Interviewer: The target is FAD assembly factor SdhE from Rhodobacterales.

Target sequence: MTDVEINTLKRLRLRSWRRGMKEMDLILGSYADAHLADLDAGTIELYEEMLTENDQELYRWVSGQAAPPPRFAPLVSEITAHMSDGLNKSRSS

Starting minibinder: SIEAYFRELISLFDYLSKRIDDPELRRIGKEVKSLKENRKSPKEGLDIATPLNARLQNLKASVGASPEDKKTMKKMIRIFDEIELELHNA

The two are predicted to dock like this:
């Protein structure tokens, strides 16, 4: 992995954890920690674009209150699946 | 460099302010200029930068702007993220 690619992942992980809304910190930050390094380049670009949206819109999408723009729908689905897995693993203790 | 990112970001704020007459855009741009000149530490700078970036994201969501100007705002957010990373790592 090049220095540019490493820097991109660090930047996006930081942005995922540094939101203006606690719920979005936890949702996006935990997803980024678990999955960001495994995403292909095209998906990384979509993720970066999605991160430029404000927290109120992002929250509406991940909570199911609104449909995301079609280009973000697969990412939002992956993020909500991660949220569900985290809750299930937490309960299995 | 962080100084190059600040110069580019400020240039884009100045450019966009000529296209969009919006007081919040101007306020954020003024605070970015102050952040460049007046931050006392990387950590303090990061703690100032994060809310400003969130305000820019909020503005992008609410402002009646062309697709081209919203694309410029996406670029500004990306540069802002680079600044935050540099402050984080300093």
């Amino acid at each position: 992995m090049t220095d540019v690619e490493i820097n991109t992942l660090k930047r996006l992980r930081l942005r995922s954890w540094r939101r203006g809304m606690k719920e979005m910190d936890l949702i996006l930050g935990s997803y980024a920690d678990a999955h960001l390094a495994d995403l292909d380049a095209g998906t990384i670009e979509l993720y970066e674009e999605m991160l430029t949206e404000n927290d109120q819109e992002l929250y509406r999408w991940v909570s199911g209150q609104a449909a995301p723009p079609p280009r973000f729908a697969p990412l939002v689905s992956e993020i909500t699946a991660h949220m569900s897995d985290g809750l299930n693993k937490s309960r299995s203790s | 460099s962080i100084e190059a990112y600040f110069r580019e970001l400020i240039s884009l704020f100045d450019y966009l302010s000529k296209r969009i007459d919006d007081p919040e855009l101007r306020r954020i741009g003024k605070e970015v200029k102050s952040l460049k000149e007046n931050r006392k530490s990387p950590k303090e700078g990061l703690d100032i930068a994060t809310p400003l970036n969130a305000r820019l994201q909020n503005l992008k969501a609410s402002v009646g702007a062309s697709p081209e100007d919203k694309k410029t705002m996406k670029k500004m957010i990306r540069i802002f993220d680079e600044i935050e990373l540099e402050l984080h790592n300093a």

Designer: Every structure, gain, loss and tie discussed here is computed rather than measured.

Interviewer: The first step changes the binder's glutamine 57 to arginine. What happens?

Designer: Gln57, on helix 3, hydrogen-bonds to target Arg19 and rests against target Asn54. Predicted binding is improved, and this becomes the incumbent, the design to beat. Arg57 lies across target Thr52, Glu53 and Asn54. That broader contact probably outweighs the lost hydrogen bond and the nearby positive charges of target Arg15 and Arg19.

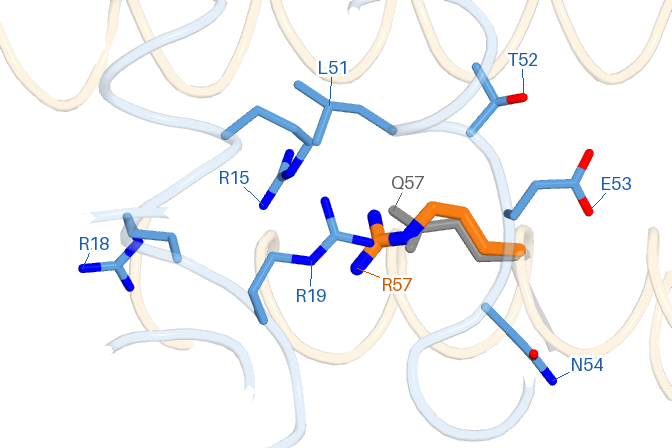
Glutamine 57 to arginine, with the old side chain gray, the new one orange, and target residues including Arg19, Thr52, Glu53 and Asn54 blue. These views use one predicted model apiece and draw its polar contacts as dashes; the description keeps to bonds found in a majority of the models.

Interviewer: What about threonine 50 to tyrosine, on the same helix?

Designer: Thr50 both touches and hydrogen-bonds to target Arg18. The calculation strongly disfavors the mutation. Tyrosine still touches Arg18 but loses the bond, and binder Leu46 and Asp47 lose their hold on that arginine too. The ring seems too bulky for this cluster.

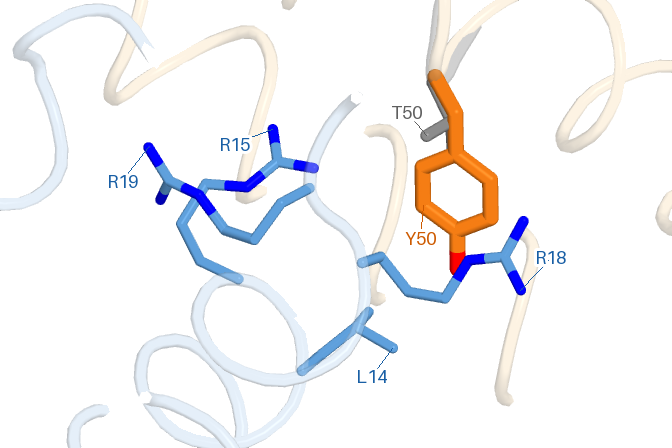
Threonine 50 to tyrosine, with target Leu14, Arg15, Arg18 and Arg19.

Interviewer: And leucine 46 to tyrosine?

Designer: Leu46, a turn earlier, leans on target Arg18. The result is far inferior by the score. Tyrosine reaches target Leu14 and hydrogen-bonds to Arg18, but the binder loses Asp47's salt bridge and Thr50's packing there. The new contacts apparently cost more valuable ones.

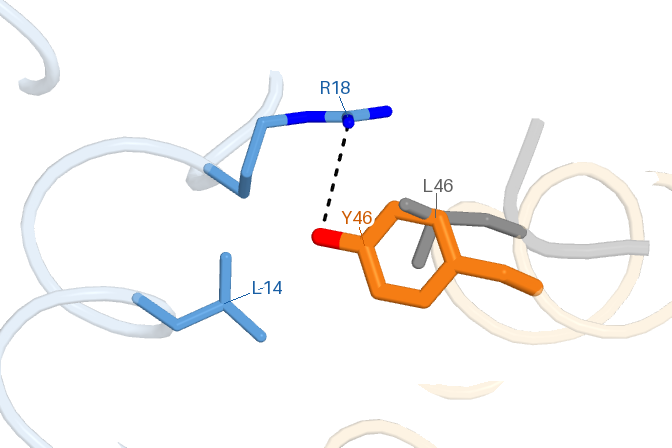
Leucine 46 to tyrosine, with target Leu14 and Arg18.

Interviewer: On helix 4, how does glutamate 84 to methionine fare?

Designer: Glu84 forms salt bridges with target Arg15 and Arg18. The mutation is favored by the calculation and joins Arg57 in the incumbent. Methionine packs against both arginines, whose long side chains offer surface as well as charge. Binder Asn53 gains a hydrogen bond to Arg15, and binder Arg57 bonds to the target backbone at Arg19 and Glu53, although binder Arg78 loses its bridge to target Glu48. The packing and added bonds plausibly repay the lost charge pairs.

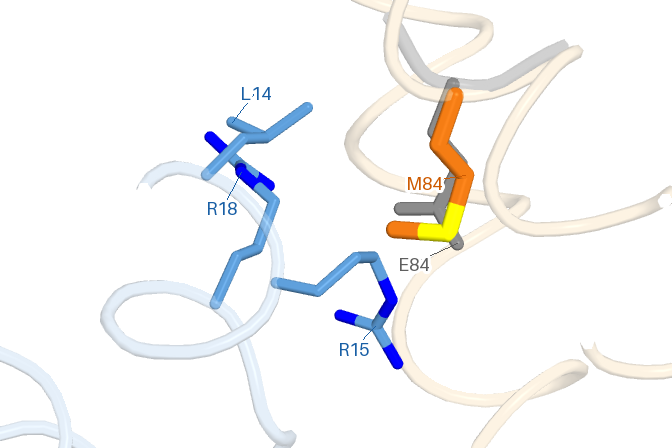
Glutamate 84 to methionine, with target Leu14, Arg15 and Arg18.

Interviewer: What does alanine 61 to phenylalanine do?

Designer: Ala61, on helix 3, sits against target Asn54. Predicted binding is greatly reduced. The phenylalanine finds no lasting contact with the target, and binder Arg57 loses its packing on Asn54 and its bond to target Glu53. Hydrogen bonds form elsewhere, suggesting that the ring shifts the binder into a poorer fit.

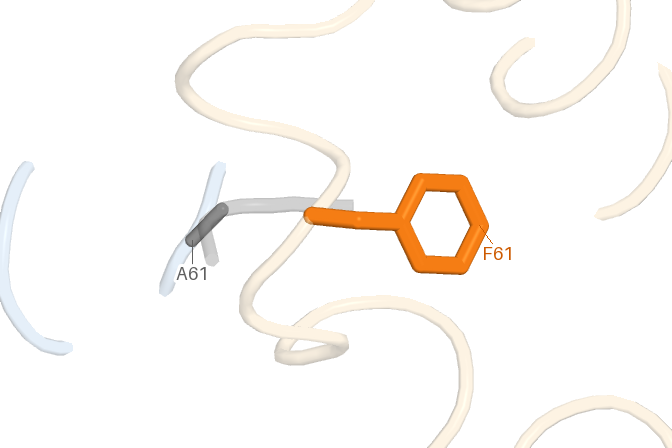
Alanine 61 to phenylalanine, with the old binder laid onto the new pose and no target residue near enough to draw.

Interviewer: And asparagine 53 to glutamine?

Designer: Asn53, also on helix 3, hydrogen-bonds to target Arg15. Glutamine is inferior by the score. It keeps that bond, so the contacts offer little explanation, though binder Asp81 now lies near the like-charged target Glu48.

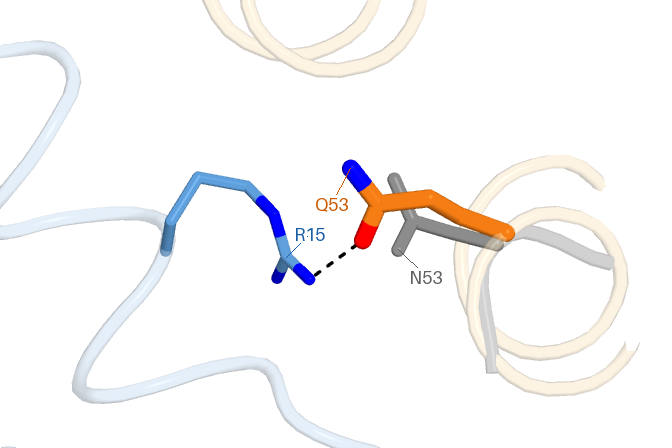
Asparagine 53 to glutamine, with target Arg15.

Interviewer: The next step changes arginine 57 to histidine.

Designer: In the incumbent, Arg57 spans target Thr52 through Asn54, bonds to the target backbone and pairs with target Asp55. Histidine is heavily disfavored by the calculation. It hydrogen-bonds to target Arg15 and the backbone of target Leu51, but no longer touches Glu53 or Asp55. A rigid ring may follow this stretch poorly.

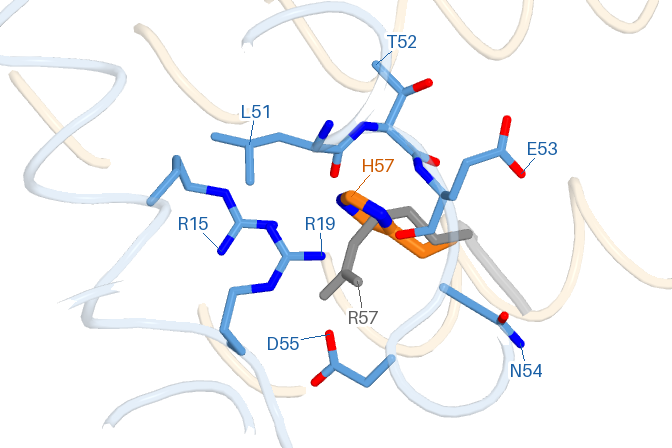
Arginine 57 to histidine, with target Arg15, Arg19 and Leu51 through Asp55.

Interviewer: How about arginine 78 to tyrosine?

Designer: Arg78, on helix 4, now only grazes target Glu48, Glu49 and Thr52. Predicted binding is essentially unchanged, so the incumbent keeps arginine. Tyrosine settles against Glu48 and Thr52 while binder Lys60 loses contact with Thr52, perhaps an even trade.

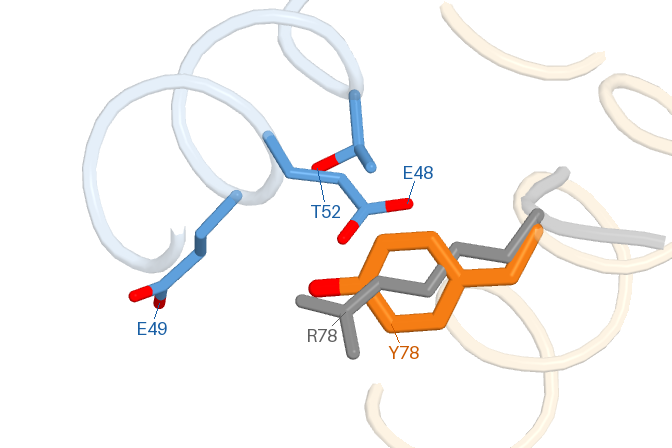
Arginine 78 to tyrosine, with target Glu48, Glu49 and Thr52.

Interviewer: What comes of the binder's alanine 54 to asparagine?

Designer: This helix 3 alanine just brushes target Arg19. By the score, the variant is much inferior. Asparagine bonds to target Arg15 and the Arg19 backbone, while binder Asn53 and Arg57 lose their bonds to those same partners. It appears to compete with its own neighbors.

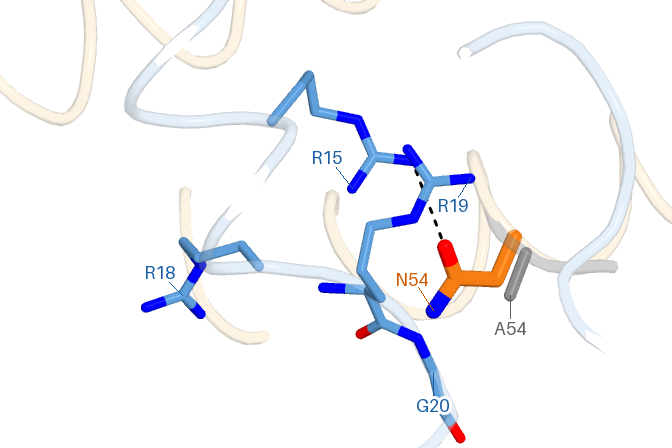
Alanine 54 to asparagine, with target Arg15, Arg18, Arg19 and Gly20.

Interviewer: And leucine 46 to phenylalanine?

Designer: Leu46 still rests on target Arg18. Predicted binding is sharply reduced. Phenylalanine touches target Leu14 and Arg18, but binder Thr50 loses both its bond and its packing with Arg18. Since tyrosine also disturbs this cluster, ring bulk is the likely problem.

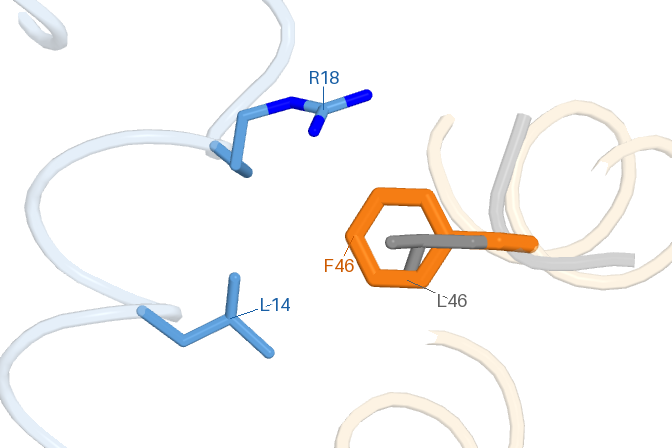
Leucine 46 to phenylalanine, with target Leu14 and Arg18.

Interviewer: What about aspartate 81 to glycine?

Designer: Asp81, on helix 4, lies against target Arg11 and Arg15 and forms a salt bridge with the latter. The calculation disfavors this step. Glycine hardly reaches either arginine, so the missing side chain probably explains it. Glycine also tends to loosen helices.

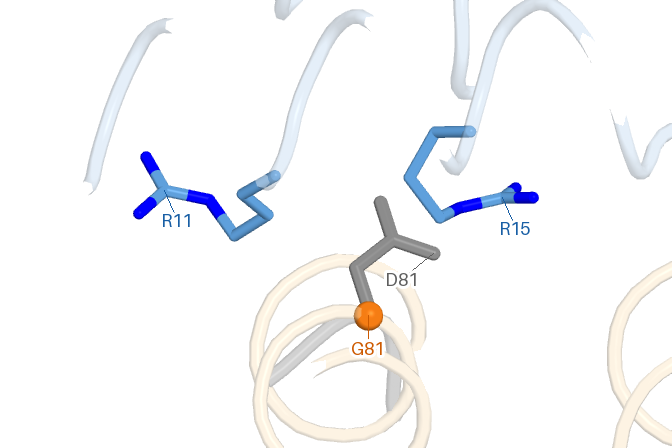
Aspartate 81 to glycine, with target Arg11 and Arg15.

Interviewer: How does alanine 54 to aspartate compare with the incumbent?

Designer: Binder Ala54 has only its faint contact with target Arg19. Aspartate is strongly disfavored by the calculation. It bonds to the backbone of target Gly20 but sits near the negative target Asp55. Binder Asn53 and Arg57 lose the same bonds as with asparagine, which suggests crowding beyond any charge repulsion.

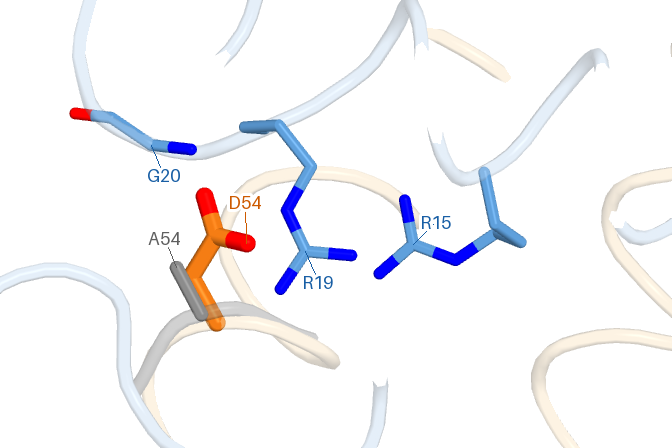
Alanine 54 to aspartate, with target Arg15, Arg19 and Gly20.

Interviewer: And arginine 57 to asparagine?

Designer: Arg57 has its backbone bonds, its bridge to target Asp55 and its packing along target Thr52, Glu53 and Asn54. The two designs are about level by the score, and arginine stays. Asparagine covers the same stretch and bonds to target Arg15 and the Thr52 backbone. That coverage, incomplete with glutamine and histidine, may matter more than positive charge.

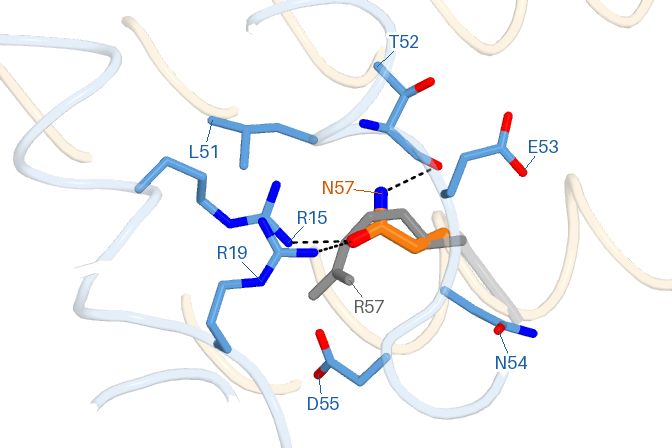
Arginine 57 to asparagine, with target Arg15, Arg19 and Leu51 through Asp55.

Interviewer: What follows from aspartate 81 to glutamine?

Designer: Asp81 pairs its charge with target Arg15 and touches target Arg11. There is a large reduction in predicted binding. Glutamine touches Arg15 and bonds to the backbone of target Leu51, but gives up the salt bridge and the Arg11 contact. New bridges from binder Arg78 and Glu82 apparently cannot compensate.

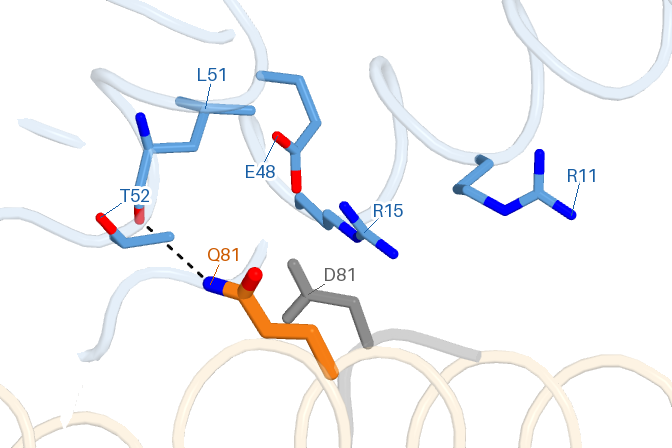
Aspartate 81 to glutamine, with target Arg11, Arg15, Glu48, Leu51 and Thr52.

Interviewer: And aspartate 81 to proline?

Designer: The same contacts with target Arg11 and Arg15 are at stake. Proline comes out inferior by the score. It keeps only the packing on Arg15 and may strain the helix. Every replacement here loses the salt bridge and most or all of the Arg11 contact, the likeliest shared cause.

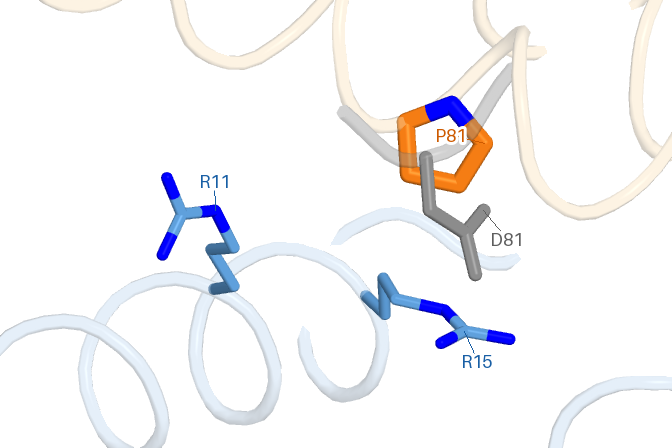
Aspartate 81 to proline, with target Arg11 and Arg15.

Interviewer: How about leucine 85 to glutamate?

Designer: Leu85, on helix 4, nestles against Lys10, Arg11 and Leu14 on a target helix. The calculation disfavors the mutation by a wide margin. Glutamate touches only Arg11, and binder Asp81 and Glu82 lose their packing on it. Despite the positive charges nearby, this spot seems to need a nonpolar side chain.

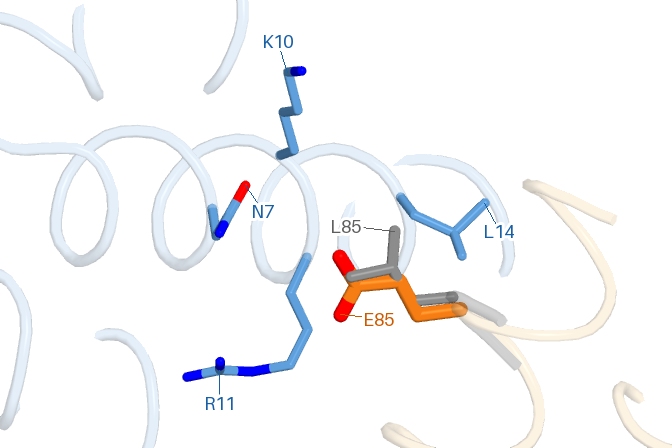
Leucine 85 to glutamate, with target Asn7, Lys10, Arg11 and Leu14.

Interviewer: Which design is best overall?

Designer: The one carrying glutamine 57 to arginine and glutamate 84 to methionine. It is far superior to the start by the score, and its interface is predicted with confidence.

Final sequence: SIEAYFRELISLFDYLSKRIDDPELRRIGKEVKSLKENRKSPKEGLDIATPLNARLRNLKASVGASPEDKKTMKKMIRIFDEIMLELHNA

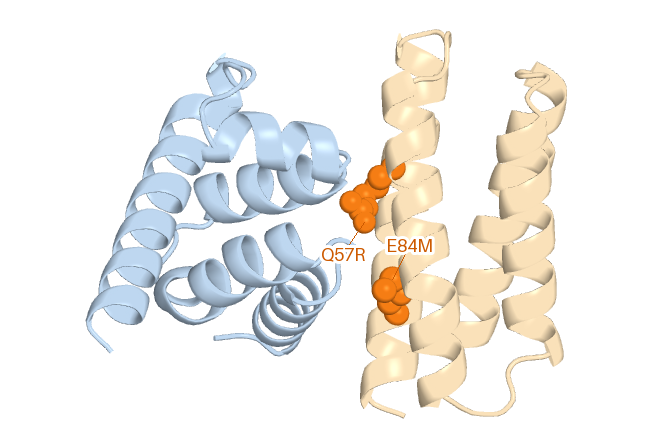
The final complex, with the target pale blue, the binder pale orange, and binder Arg57 and Met84 as orange spheres.

Interviewer: So what does this target want from a binder?

Designer: The predictions favor close packing on the target's arginines, with acids in particular places. On binder helix 4, that means aspartate at 81 for target Arg15, but nonpolar methionine at 84 and leucine at 85. On helix 3, they favor keeping Leu46, Asp47 and Thr50 together around target Arg18, asparagine at 53, and arginine or asparagine at 57 to cover target Thr52 through Asn54. Binder positions 54 and 61 do best as small alanines, while 78 tolerates tyrosine.

They disfavor aromatic rings at binder positions 46, 50, 57 and 61, an acid at 85, and new hydrogen bonds that displace those their neighbors already make.